User: A phenylalanine sits among helical leucines and valines at this site on the RepB plasmid partition domain-containing protein from the Telluria group. How does a 63-residue minibinder meet that surface?

Target, possibly a single domain: MVDLMQPVSRVIGEHRAQILQKLDGKPGEWTVAALQNEQAMNTVIGCCYELLPGLVRLAVKEPAFRTFMMNNRDRVLAQLAQA

Starting binder: SPMLYRMLREARARYARLAREFKENEDKDLPLIESLFFRLLFTAKRINALEAMIRAETGFDDD

Predicted complex (target, then binder):
């Protein structure tokens, strides 16, 4: 079965250091509870959106992307914690 | 190559259909929206790759 989070996981994996830098944190120092904070998650979502290919950003506007990411936040946080 | 231009035209048509479908369904259930996003992402990457291949084939170097 295709993992519907696979495209998002790829973007996070390719840009993990940049995303973690915006969270003012070091890899492995953030707790899951801190990253579940809505403000921290919104920062991650914004970073991911800016890193998407331009054609994706043309078709998928940021509010829709934000909804998609928030509905999958546990998986997003797991990808960031793997660093 | 006429084949690369044909493939690019087909990929762009697919992108246009997916983009329209995403816009029409962006308020609907999560599994549909996730599938459309996945297909949009991969189609966008294919278009970019085809454009790069055509640019390399023709010697056109426009950033």

Expert: That phenylalanine is the target's F68, and E34 and F37 on the binder's second helix lie against it. Farther along that helix, L41 meets target P7, P53 and V56, while the first helix contributes Y15 and F22. Every structure and outcome here is computed, and none is measured in an experiment. Each trial is compared with the parent sequence, meaning the best design so far.

User: Is predicted binding lost with K45E?

Expert: Yes, it declines sharply. K45, on the binder's second helix, has no consistent target partner in the starting design, and the variant cannot be placed reliably, so the contacts don't explain the loss. Repulsion between the new glutamate and the target's E14 is one possibility.

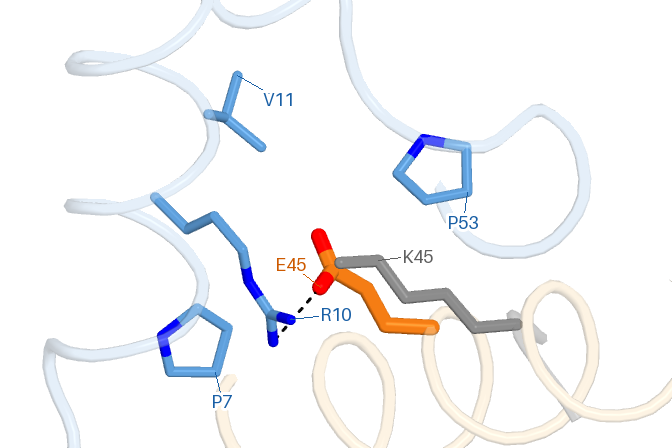
K45E near target P7, R10, V11 and P53, with the old side chain gray, the new one orange and target residues blue. Here and below, any dashes link polar atoms that lie close in one sampled model; the description keeps to bonds found in a majority of the models.

User: Predict the consequence of Y15L for target engagement.

Expert: Probably much weaker engagement. Binder Y15 hydrogen-bonds to the backbone of target L55 and rests against L55 and A59. With leucine, no dependable complex emerges, perhaps because it has neither the reach nor the hydroxyl for that bond.

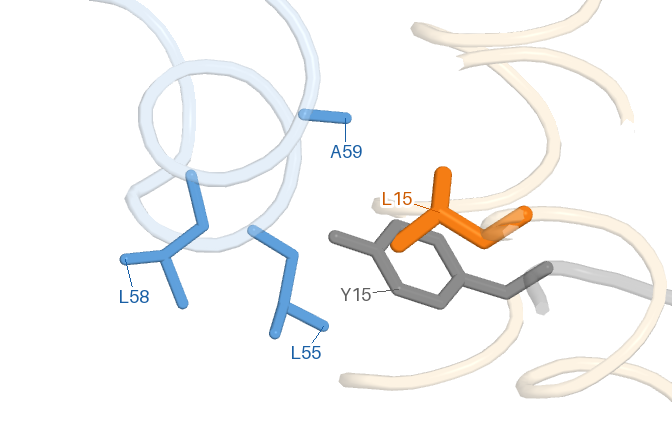
Y15L beside target L55, L58 and A59.

User: Gain, loss or no change from I33A with F38A?

Expert: A large predicted gain. On the binder's second helix, I33 has no steady partner, whereas A33 meets target F68. Binder F38 lies against target Q6 and P7, while A38 meets V2 and L4.

Elsewhere, binder F22, F37 and L41 pick up target F68, L4 and L52 respectively, while binder Y15, F22 and L30 give up A59, A64 and N71. Smaller side chains may let the helix settle more snugly, though neither mutation can be credited alone. Both enter the parent sequence.

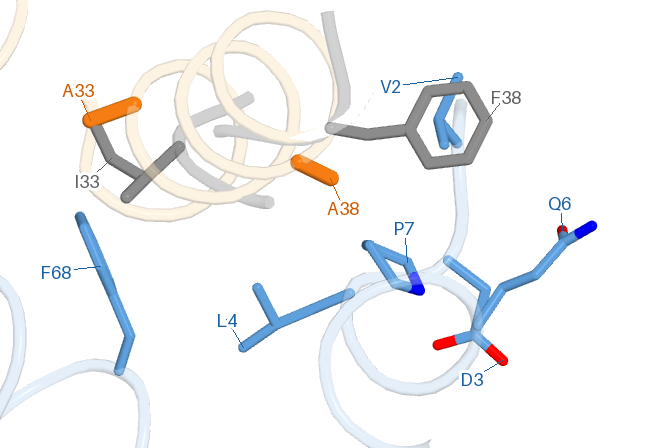
I33A and F38A with target V2, L4, Q6, P7 and F68.

User: Is modelled binding lost with F22L and L40P?

Expert: Yes, it falls steeply, leaving no trustworthy arrangement. Binder F22 covers target V60 and F68, while L40 only grazes V56, A59 and V60. Leucine removes an aromatic face and proline tends to disrupt a helix, so either could be responsible.

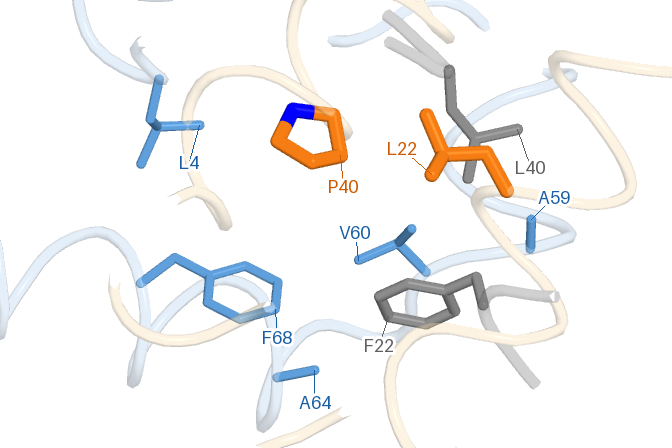
F22L and L40P laid onto the parent's pose, near target A59, V60 and F68.

User: What should Y15D with S35Y do to target engagement?

Expert: Probably weaken it greatly. In the current parent, binder Y15 hydrogen-bonds to the backbone of target L55 and V56, and S35 just brushes target M1 and V2. The variant has no clear placement. Aspartate may be too short for those bonds, or the new tyrosine may crowd the target's N-terminus.

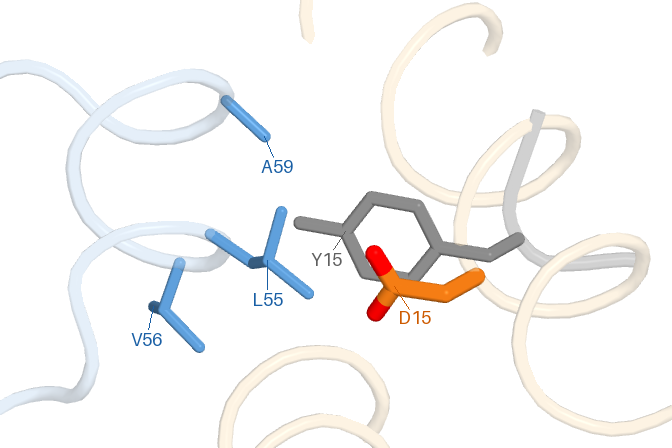
Y15D with target L55, V56 and A59.

User: Gain, loss or no change from A33K with F37Y?

Expert: A large predicted loss, with no reliable complex. Binder A33 touches target F68, and F37 nestles among target L4, L52, V56, V60, F65 and F68. A long charged side chain and an added hydroxyl both seem ill suited to such oily surroundings, although their effects aren't separated here.

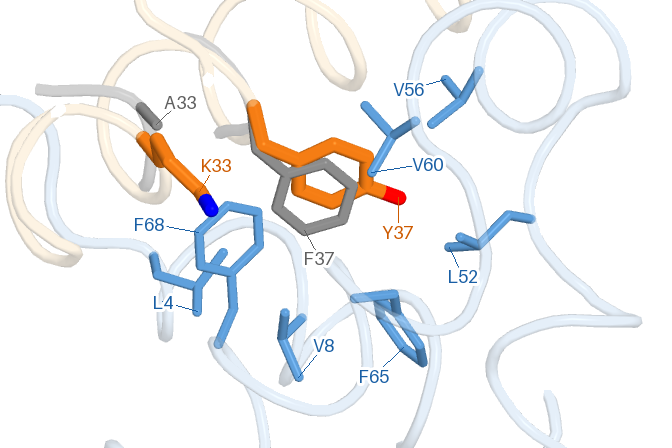
A33K and F37Y overlaid on the parent's pose, among target L4, L52, V56, F65 and F68.

User: Is binding expected to be lost with L40A and I47R?

Expert: Yes, predicted binding drops heavily, and the binder's position becomes uncertain. Its L40 skims target V56, A59 and V60, and its I47 leans on target L55. Shrinking one and charging the other plausibly strips nonpolar cover from this stretch of the target.

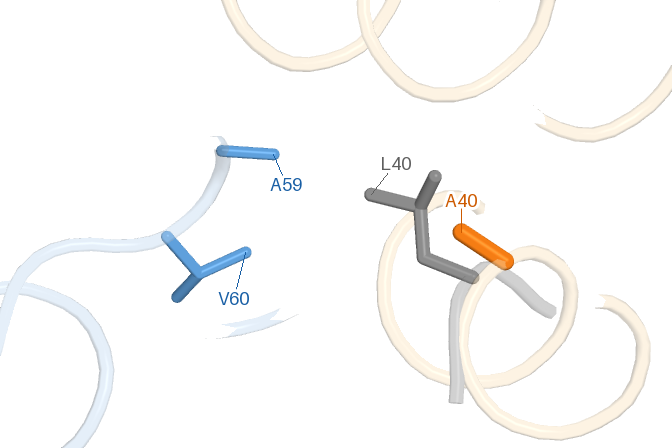
L40A superimposed on the parent's pose, beside target A59 and V60.

User: Predict the consequence of A38K with K45V.

Expert: Probably far weaker engagement, without a settled pose. Binder A38 sits against target V2 and L4. In this parent, binder K45 lies along target R10 and forms a salt bridge with E14. Valine cannot keep that charge pair, and lysine may be too bulky at position 38; either could matter.

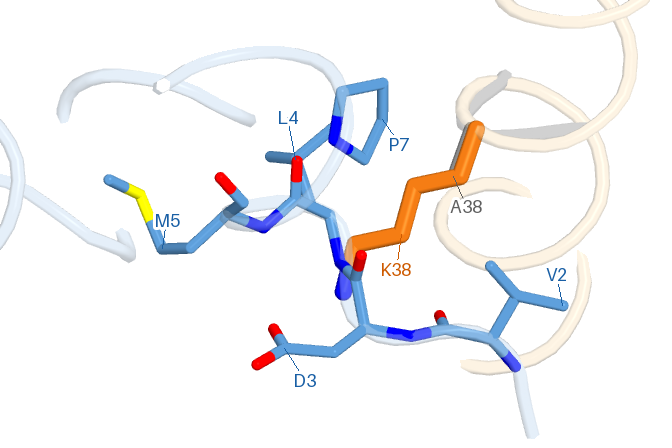
A38K laid onto the parent's pose, near target V2, L4 and P7.

User: Gain, loss or no change from Y15D alone?

Expert: A large computed loss. The binder gives up the tyrosine that bonds to the backbone of target L55 and V56, and no convincing complex remains. This mutation is therefore damaging without S35Y, though that says nothing about whether S35Y is tolerated.

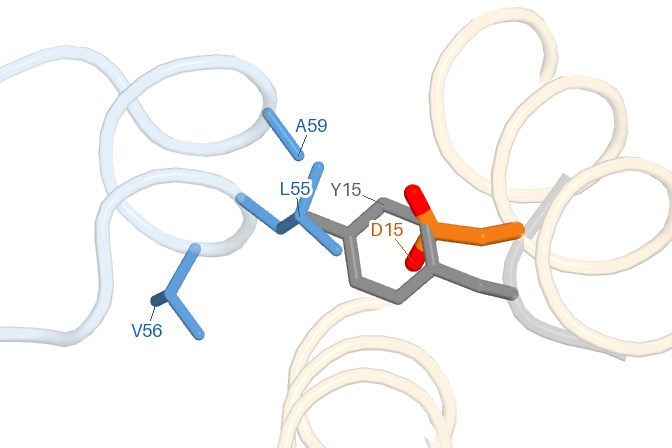
Y15D next to target L55, V56 and A59.

User: Is predicted binding lost with L40A and N48H?

Expert: Yes, it declines severely, and the variant finds no dependable placement. Binder L40 makes only glancing contact around target A59, as N48 does with target P53, so the contacts explain little. Both trials containing L40A fare badly, which casts suspicion on it, but neither isolates it.

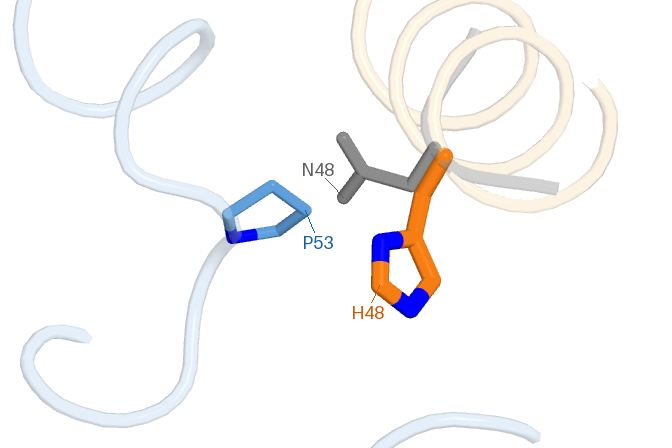
N48H overlaid on the parent's pose, beside target P53.

User: How should F22Y with L30R affect target engagement?

Expert: Engagement is probably weaker, a plain loss though not a drastic one. Binder Y22 keeps the contact with target V60, and R30 keeps the one with T67, but both positions lose target F68, as does binder A33. The more polar pair seems to cover that ring less well, with each mutation's share unknown.

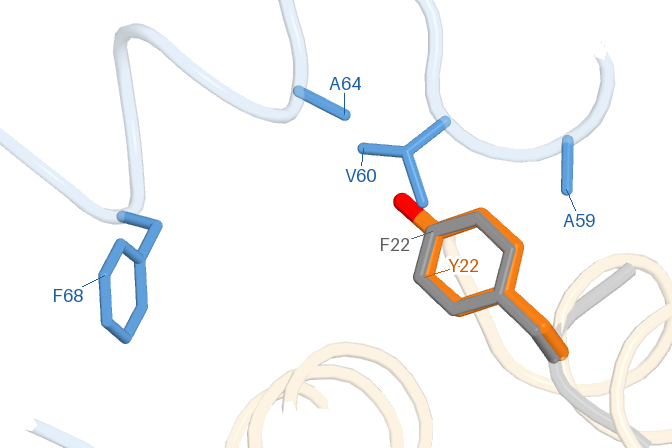
F22Y with target A59, V60, A64 and F68.

User: Gain, loss or no change from Y15F with E34V?

Expert: Loss, and a large one in the prediction, with no well-defined complex. Phenylalanine keeps the ring of binder Y15 but lacks the hydroxyl for bonding to the target's backbone. Binder E34 lies against target L4 and F68 and hydrogen-bonds to N72, which a valine side chain cannot do. Losing either polar link could account for the result.

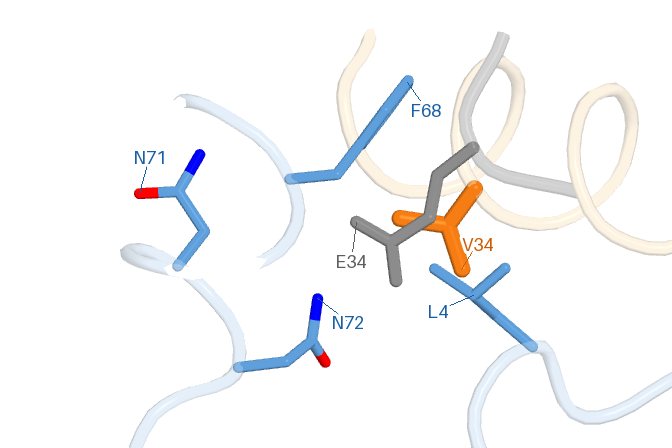
E34V among target L4, F68, N71 and N72.

User: Is modelled binding lost with A44R?

Expert: Yes, it drops sharply. Binder A44, on the second helix, sits against target P53, and the arginine variant cannot be positioned with confidence. A space that suits a methyl group probably has no room for a long, charged side chain.

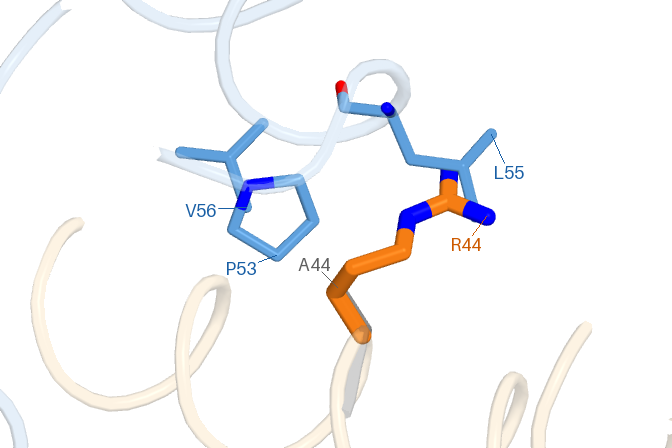
A44R superimposed on the parent's pose, near target P53, L55 and V56.

User: Predict the consequence of E34D for target engagement.

Expert: Probably much weaker engagement, with no credible pose. Aspartate keeps the charge but is one carbon shorter. That suggests binder E34 needs its length to lie across target L4 and F68 and still reach N72.

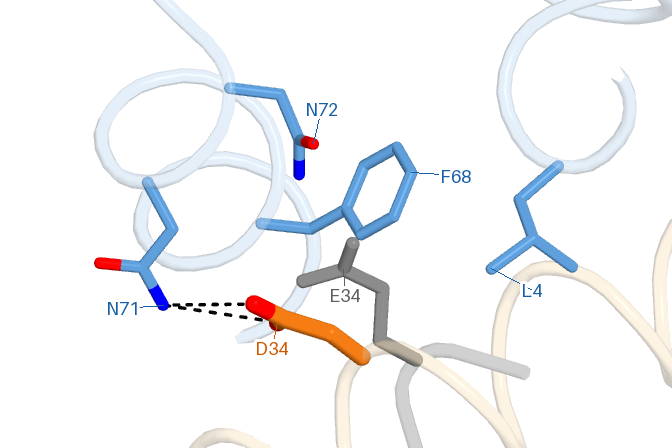
E34D with target L4, F68, N71 and N72.

User: Gain, loss or no change from K45A with I47M?

Expert: A large predicted loss. Binder A45 has no salt bridge to target E14 and only grazes R10, while M47 scarcely reaches target L55, where isoleucine rests directly. Binder L41 also loses target L52 and P53. Together the mutations appear to loosen this end of the helix.

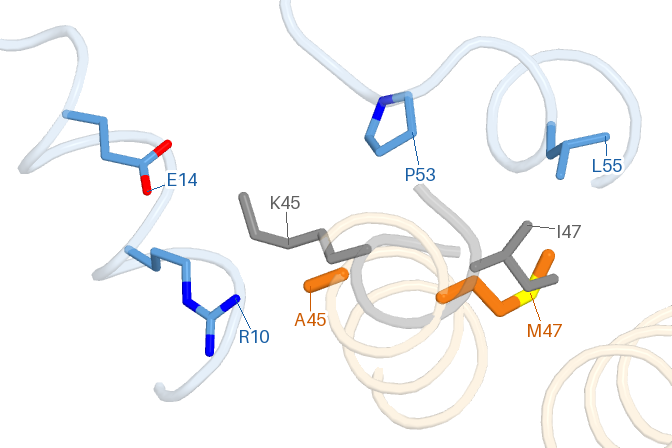
K45A and I47M with target R10, E14, P53 and L55.

User: Is binding expected to be lost with F37W?

Expert: Yes, computed binding falls steeply, and no reliable arrangement appears. Binder F37 occupies the hollow lined by target residues including L52, V56, F65 and F68. Tryptophan is also aromatic, but its double ring is probably too large for that space.

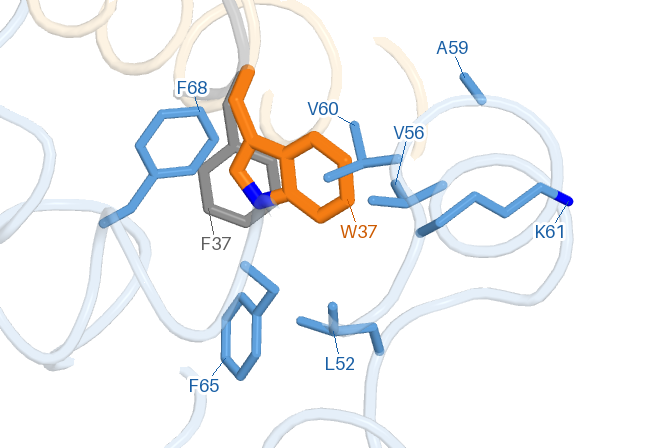
F37W laid onto the parent's pose, among target L52, V56, V60, F65 and F68.

User: Predict the consequence of L41Y for target engagement.

Expert: Probably much stronger engagement. Binder L41 touches target P7, L52 and P53; tyrosine keeps these and adds R10, V11 and V56. Its broader ring seems to fill space that leucine leaves open. Binder L30 also gains contact with target N71, E34 hydrogen-bonds to that same residue, and F37 reaches target P7, while A38 lets go of target L4. The mutation joins the parent sequence.

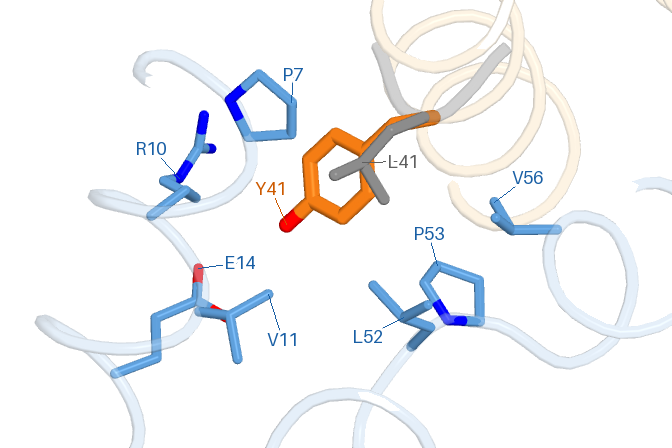
L41Y among target P7, R10, V11, L52, P53 and V56.

User: Which design ranks best overall?

Expert: The one carrying I33A, F38A and L41Y, which is predicted to bind far better than the start and has a confidently modelled interface.

Its sequence: SPMLYRMLREARARYARLAREFKENEDKDLPLAESLFARLYFTAKRINALEAMIRAETGFDDD

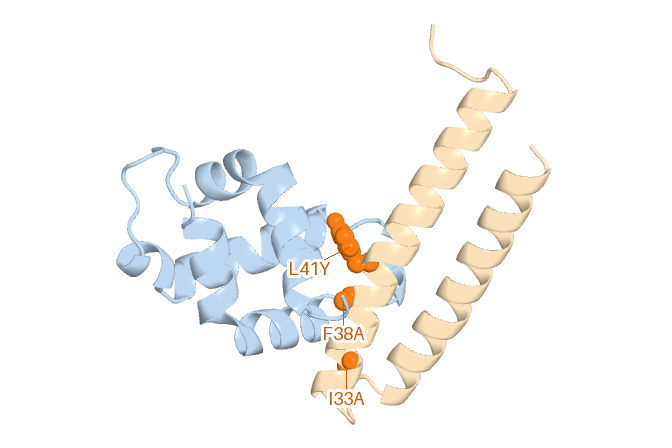
The whole final complex, with the target pale blue, the binder pale orange and the side chains changed by I33A, F38A and L41Y as orange spheres.

User: What does this target want from a binder?

Expert: The predictions favor a closely fitted aromatic core: phenylalanine at binder position 37, in the hollow beside target F65 and F68, and tyrosine at 41, spanning from target P7 and V11 to P53 and V56. Around that core they favor small side chains, with alanines at 33 and 38, judged as a pair, and at 44 against target P53.

They also favor keeping the polar links, from binder Y15 to the backbone of target L55, from E34 to target N71 and N72, and from K45 to target E14. Binder F22 and L30 cover target F68, while L40 and I47 cover A59 and L55. Nonpolar side chains look preferable at these positions, though that evidence comes only from paired mutations.

The changes to avoid, by these predictions, are tryptophan at 37, arginine at 44, a shorter acid at 34, a reversed charge at 45, and leucine or aspartate in place of Y15.